# Substitutions in a minibinder against the NURF301 bromodomain

The target was the bromodomain of nucleosome-remodeling factor subunit NURF301 from Drosophila melanogaster.

Target sequence: KLTSNDVEELKNLIKQMQLHKSAWPFMEPVDPKEAPDYYKVIKEPMDLKRMEIKLESNTYTKLSEFIGDMTKIFDNCRYYNPKESSFYKCAEALESYFVQKIKNF

Starting binder sequence: GWRALARHVRNKFAGSLPKIKDPKTRASAKSVIAQLYAKINSGVPDGDVSEEFDALLASLYRQAVAIIYKVDPELARSLLRRLIKAKQ

Modelled complex:
């Protein structure tokens, strides 16, 4: 269902997401040294690097799969981190940005 | 079918309308709500629909989510999760 033009547009979107000032917590997989229990409590980890790799390898066949992975990034962050934390606030800001970017896709 | 989901999104969006204070945003919200209403009341059967019709609905849903997010992020997230699930 995703065309090659769609995939190129999504690659551009990921690049824009990575440049956003609130993207820094989500650029790469969570380091288990920094959060030792993270992979015990988060069942479906996701990050922007993995999403970029999935786009490059044509793993996404539908837009809903891409949106689902992006949603996991924000949901995982809000689940793991306290509401007033800088991580939680970054998830809120980047999610706001994402929903605006995807509305007319 | 598709009509049930479209009604759900329209109803939740319309319920959010009183929270939307910005006139431009409110006008956009009313436009999207009207377009959903028109699709719901079209003659299109409630079974499988063309890829083109489905894409039009999906676009309206994302526009609704983006607007709702401005005034009720939790509702917007709930709607988005439901839309993702419906496409699986």
């Amino acid at each position: 269902k995703l065309t090659s033009n769609d995939v190129e547009e999504l690659k551009n979107l990921i690049k824009q997401m990575q440049l956003h000032k609130s993207a820094w917590p989500f650029m790469e997989p969570v380091d288990p040294k920094e959060a030792p229990d993270y992979y015990k409590v988060i069942k479906e980890p996701m990050d922007l690097k993995r999403m970029e790799i999935k786009l490059e390898s044509n793993t996404y066949t539908k837009l809903s799969e891409f949106i689902g992975d992006m949603t996991k990034i924000f949901d995982n962050c809000r689940y793991y981190n306290p509401k007033e934390s800088s991580f939680y606030k970054c998830a809120e800001a980047l999610e706001s940005y994402f929903v605006q970017k995807i509305k007319n896709f | 079918g598709w009509r049930a989901l479209a009604r759900h999104v329209r109803n939740k969006f319309a319920g959010s309308l009183p929270k939307i204070k910005d006139p431009k945003t409110r006008a956009s919200a009313k436009s999207v709500i009207a377009q959903l209403y028109a699709k719901i009341n079209s003659g299109v059967p409630d079974g499988d629909v063309s890829e083109e019709f489905d894409a039009l609905l999906a676009s309206l849903y994302r526009q609704a989510v983006a607007i709702i997010y401005k005034v009720d992020p939790e509702l917007a997230r709930s709607l988005l999760r439901r839309l993702i699930k419906a496409k699986q």

All structures and binding effects here are computed predictions, not measurements.

## Arginine 62 to asparagine and tyrosine 69 to threonine

Changing arginine 62 to asparagine and tyrosine 69 to threonine gave a variant that scored far below its parent, the starting design. On binder helix 3, Arg62 had hydrogen-bonded to the backbone of target Ile102 and Phe105, while Tyr69 had rested against target Glu95, Ser96 and Val99. The variant could not be placed reliably on the target, and the two effects could not be separated.

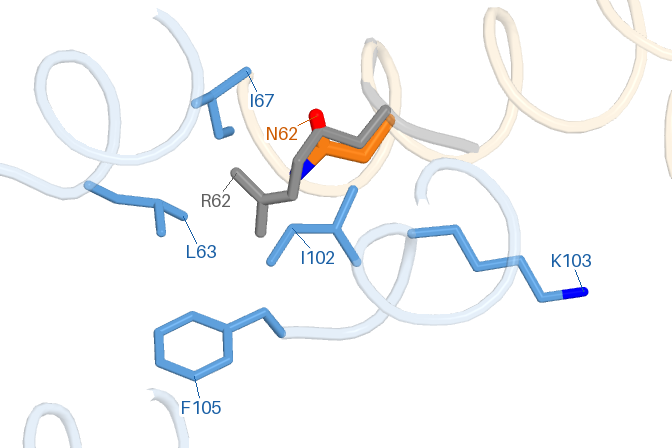
Arginine 62 to asparagine, overlaid on the parent's pose, with the old side chain gray, the new one orange and target residues, including Ile102 and Phe105, blue. Dashes in these pictures mark polar contacts in a single prediction; a bond that most other predictions lack is treated as absent in the text.

## Tyrosine 69 to lysine

With tyrosine 69 to lysine, computed binding went down sharply. Besides packing against the target helix, the tyrosine had hydrogen-bonded to target Glu95 and the backbone of Glu92. No dependable complex emerged with lysine, suggesting that a positive charge near these glutamates could not replace the aromatic ring and its hydroxyl.

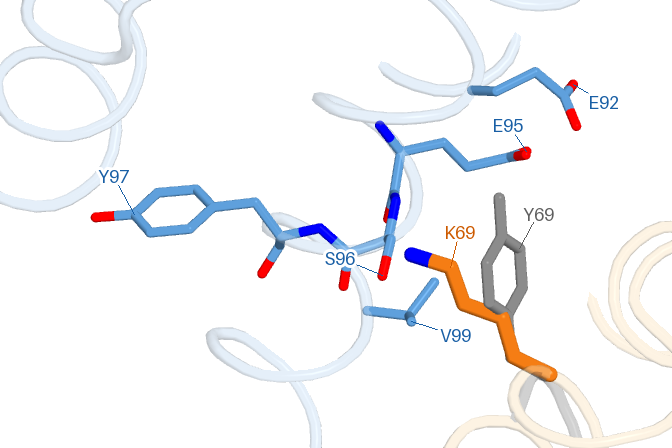
Tyrosine 69 to lysine, overlaid on the parent's pose, with target Glu92, Glu95, Ser96 and Val99.

## Lysine 70 to phenylalanine and isoleucine 84 to tryptophan

Lysine 70 to phenylalanine, combined with isoleucine 84 to tryptophan, was strongly disfavored by the calculation. Binder Lys70 had only grazed target Gln100, whereas Ile84, on binder helix 4, had sat against target Ile67 and Gly68. Tryptophan may have been too bulky there, but the binding mode was uncertain and neither substitution was tested alone.

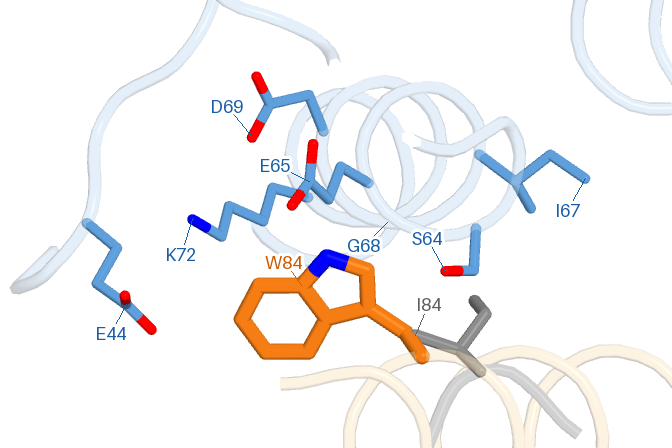
Isoleucine 84 to tryptophan, with target Ser64, Ile67 and Gly68.

## Glutamine 63 to lysine

Changing glutamine 63 to lysine left computed binding about level, and the parent was retained. Both side chains, on binder helix 3, merely brushed target Lys103 and Asn104, which probably explains the tolerance. Binder Arg62 picked up a contact with target Leu63, without evident benefit.

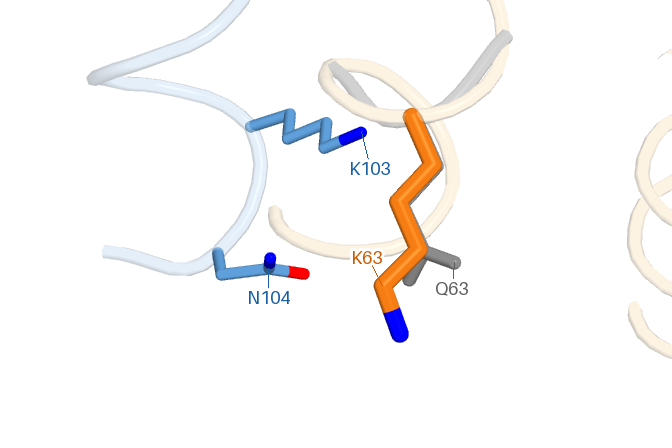
Glutamine 63 to lysine, with target Lys103 and Asn104.

## Glutamine 63 to tryptophan and arginine 77 to tyrosine

A variant carrying glutamine 63 to tryptophan and arginine 77 to tyrosine ranked far worse. Binder Gln63 had been peripheral, but Arg77, on helix 4, had formed salt bridges with target Glu92 and Glu95. Losing these was a plausible cause, although there was no trustworthy model of the complex and the tryptophan could also have contributed.

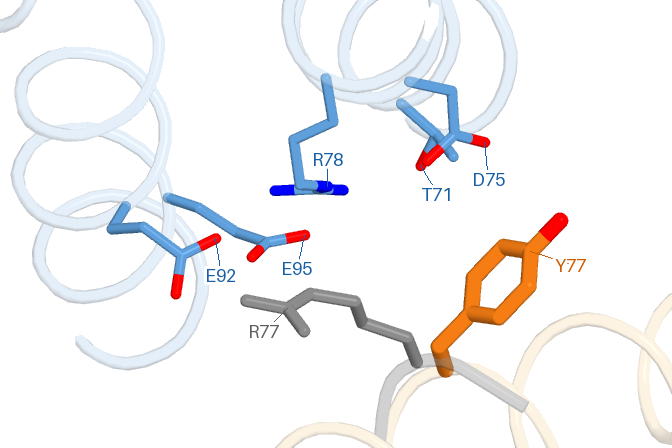
Arginine 77 to tyrosine, overlaid on the parent's pose, with target Asp75, Arg78, Glu92 and Glu95.

## Arginine 62 to lysine

The variant with arginine 62 to lysine was expected to be a much weaker binder than the parent. Arginine had lain against target Ile102 and Lys103 while hydrogen-bonding to the nearby backbone. Lysine kept the charge but lacked the flat guanidinium group, and its placement remained unresolved. Positive charge alone was apparently not what this site rewarded.

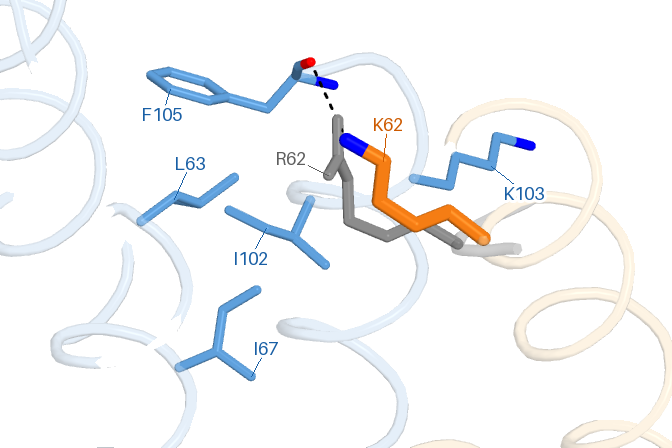
Arginine 62 to lysine, with target Ile102, Lys103 and Phe105.

## Arginine 62 to leucine and arginine 77 to aspartate

Together, arginine 62 to leucine and arginine 77 to aspartate scored far below the parent. Leucine could not make the side-chain hydrogen bonds of binder Arg62, and aspartate put a negative charge where Arg77 had paired with target Glu92 and Glu95. Repulsion was a reasonable suspect, but this variant yielded no reliable structure and did not isolate either substitution.

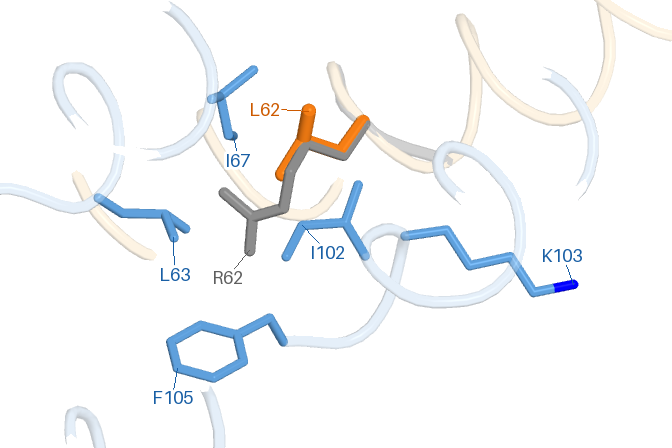
Arginine 62 to leucine, overlaid on the parent's pose, with target Ile67, Ile102 and Lys103.

## Arginine 77 to tyrosine

By itself, arginine 77 to tyrosine ranked far worse than the parent, so the earlier tryptophan at binder position 63 was not needed for a large drop. The new side chain's contacts could not be established, but a neutral ring cannot reproduce arginine's charge pairing with the target glutamates.

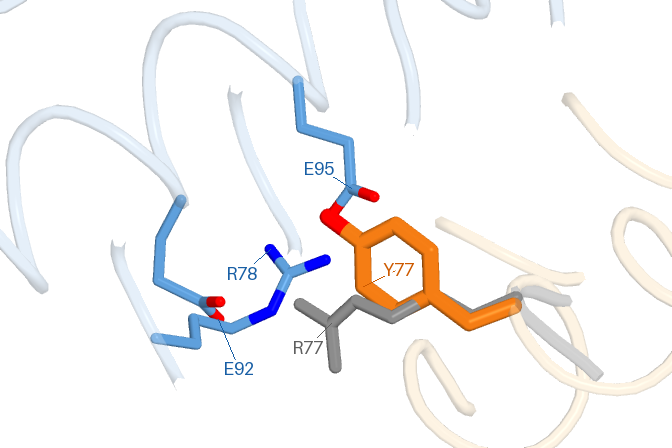
Arginine 77 to tyrosine, overlaid on the parent's pose, with target Arg78, Glu92 and Glu95.

## Arginine 77 to glutamate

On changing arginine 77 to glutamate, computed binding went down steeply. Binder Arg77 had been close to the like-charged target Arg78, which glutamate could in principle attract. However, the reversal also gave up the salt bridges to target Glu92 and Glu95. No credible pose was found, and the inference was that the acidic pair mattered more than the neighboring arginine.

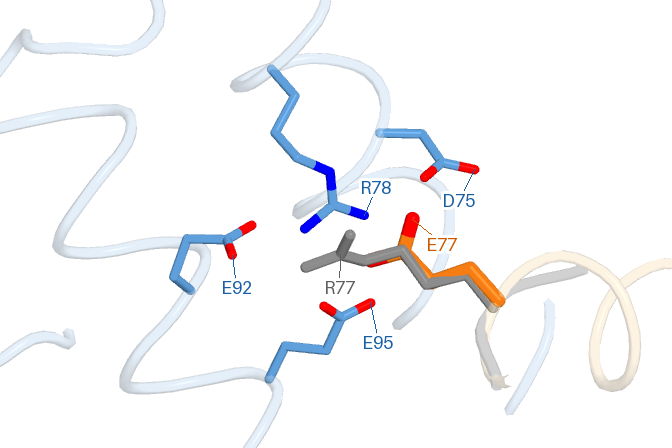
Arginine 77 to glutamate, overlaid on the parent's pose, with target Asp75, Arg78, Glu92 and Glu95.

## Serine 28 to glutamate and tyrosine 69 to lysine

Pairing serine 28 to glutamate with tyrosine 69 to lysine was heavily disfavored by the calculation. Ser28, on binder helix 2, had made no lasting contact with the target. As with Lys69 alone, the complex was poorly defined, so losing the tyrosine probably sufficed to explain the result.

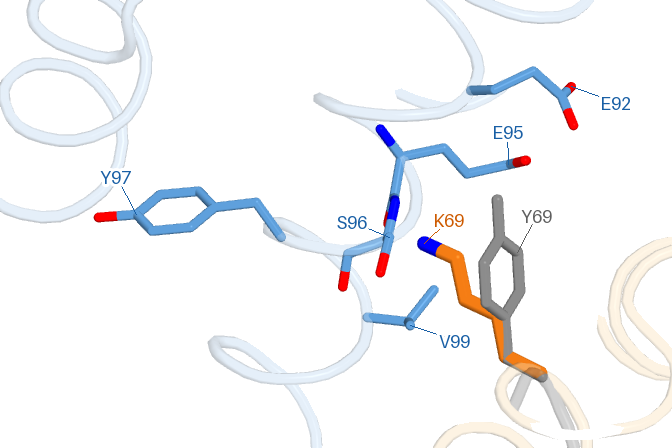
Tyrosine 69 to lysine, overlaid on the parent's pose, with target Glu92, Glu95, Ser96 and Val99.

## Isoleucine 84 to glutamate

Isoleucine 84 to glutamate scored far below the parent. The isoleucine had covered target Ile67 and Gly68, which offer no partner for a charge. Burying a carboxylate there would probably be costly, though the modeled arrangement was too uncertain to show it.

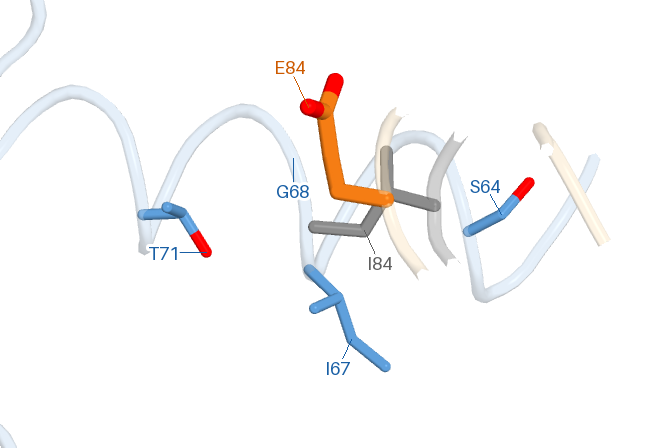
Isoleucine 84 to glutamate, with target Ser64, Ile67, Gly68 and Thr71.

## Aspartate 54 to methionine and arginine 62 to leucine

With aspartate 54 to methionine and arginine 62 to leucine, the variant ranked about even with the parent and was not carried forward. Asp54, on binder helix 3, had formed a salt bridge with target Lys1, whereas methionine found no consistent partner. Binder Leu62 gave up arginine's hydrogen bonds but still met target Ile102 and Lys103 and added Ile67, while binder Ile84 reached target Thr71. New packing may have offset the lost polar contacts.

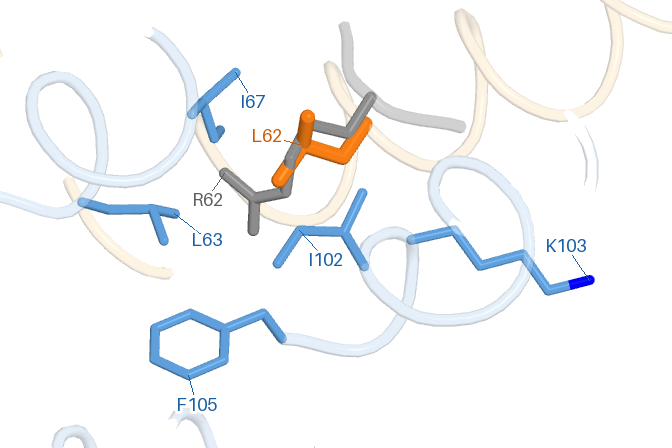
Arginine 62 to leucine, with target Ile67, Ile102 and Lys103.

## Alanine 55 to arginine and alanine 58 to glutamine

After alanine 55 to arginine and alanine 58 to glutamine, computed binding went up greatly, and this variant became the parent. Neither alanine, on binder helix 3, had engaged the target steadily. Arg55 now formed a salt bridge with target Asp6, while Gln58 still lacked a stable contact. Binder Ser59 also gained a hydrogen bond to the backbone of target Lys103, and binder Gln63 settled against that lysine. The salt bridge was a likely contributor, but neither substitution was tested separately.

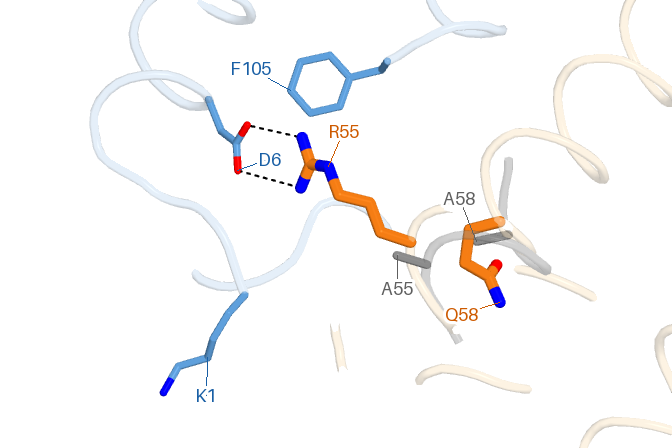
Alanine 55 to arginine and alanine 58 to glutamine, with target Lys1, Asp6 and Phe105.

## Arginine 62 to leucine

Made alone in the new parent, arginine 62 to leucine ranked better and was kept. Arginine had touched target Ile102 and Lys103, here with a backbone hydrogen bond only to Ile102. Leucine instead lay against target Ile67 and Lys103. Binder Gln58 gained contact with target Leu63, although binder Ser59 lost its hydrogen bond. Nonpolar packing apparently could replace arginine's bonding at this largely hydrophobic patch, something lysine and asparagine were less suited to do.

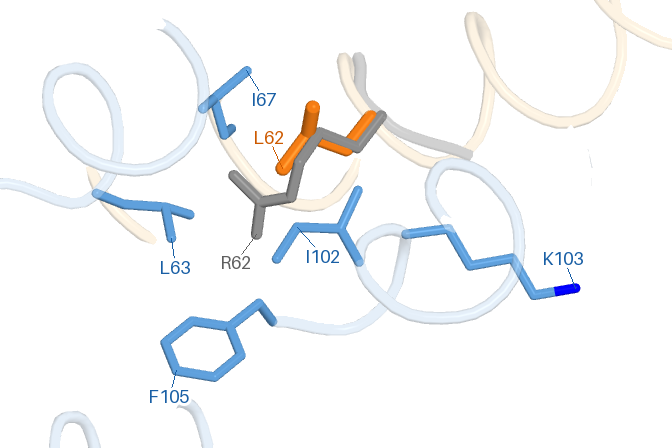
Arginine 62 to leucine, with target Leu63, Ile67, Ile102 and Lys103.

## Lysine 70 to tyrosine

Lysine 70 to tyrosine gave a variant expected to be a weaker binder, so the lysine stayed. On binder helix 3, it had only skimmed target Gln100, and tyrosine made no persistent contact. That small difference did not explain the decline.

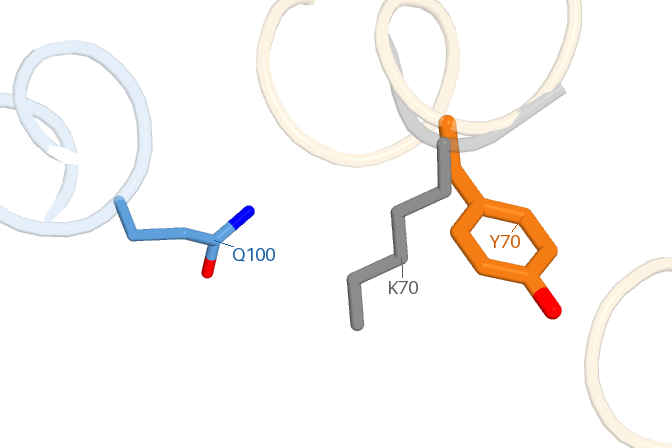
Lysine 70 to tyrosine, with target Gln100.

## Leucine 83 to tryptophan

Leucine 83 to tryptophan scored above the parent and was retained. Leu83, on binder helix 4, had made no regular contact, but tryptophan reached target Leu63, Ser64 and Ile67. Binder Gln58 also gained a hydrogen bond to the backbone of target Phe105. The larger ring probably helped by covering nonpolar surface beyond leucine's reach.

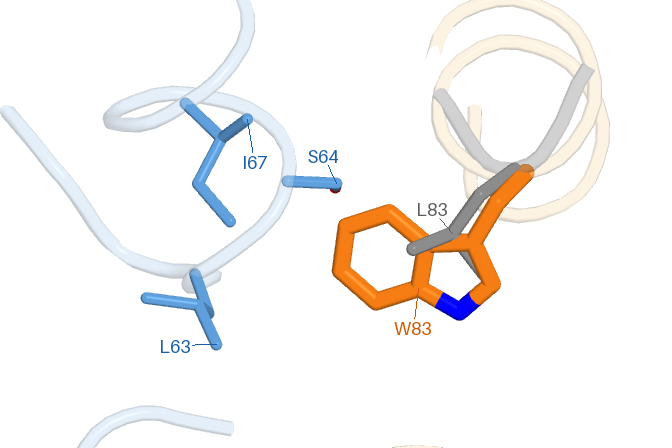
Leucine 83 to tryptophan, with target Leu63, Ser64 and Ile67.

## The final design and what the predictions favored

This last variant was the best overall, ranking far better than the start, with a confidently predicted interface. It carried alanine 55 to arginine, alanine 58 to glutamine, arginine 62 to leucine and leucine 83 to tryptophan.

Final binder sequence: GWRALARHVRNKFAGSLPKIKDPKTRASAKSVIAQLYAKINSGVPDGDVSEEFDRLLQSLYLQAVAIIYKVDPELARSLLRRWIKAKQ

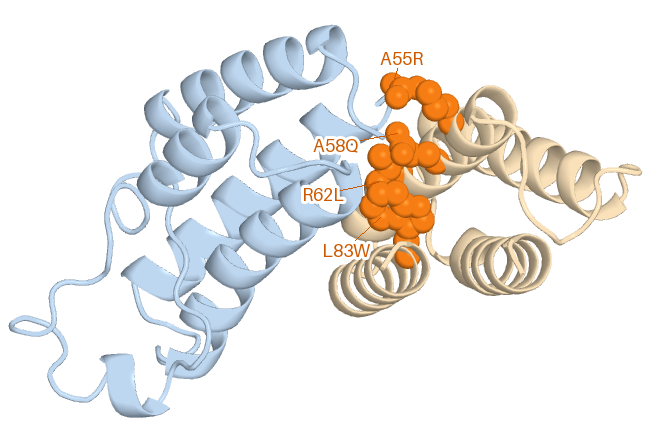
The final complex, with the target pale blue, the binder pale orange and the side chains that differ from the start as orange spheres.

The predictions favored nonpolar side chains around target Ile67, supplied by binder Leu62, Trp83 and Ile84, alongside the untested Leu80. They also favored keeping binder Tyr69, for its ring and hydroxyl, and Arg77, for its positive charge, against target Glu92 and Glu95. Binder Arg55 and Gln58 were favored as a pair, ultimately reaching target Asp6 and the Phe105 backbone, respectively. Binder Ala66, Arg81 and Lys87 also made contacts, including a salt bridge from Arg81 to target Asp75, but were never varied.

On the binder, the calculations argued against lysine at 62 or 69, tyrosine at 70, tyrosine or an acidic residue at 77, and glutamate at 84. Asparagine at 62, threonine at 69 and tryptophan at 84 were disfavored too, but were tested only in combinations. Overall, the predictions favored covering the target's hydrophobic patch while giving the acidic residues around it arginine partners.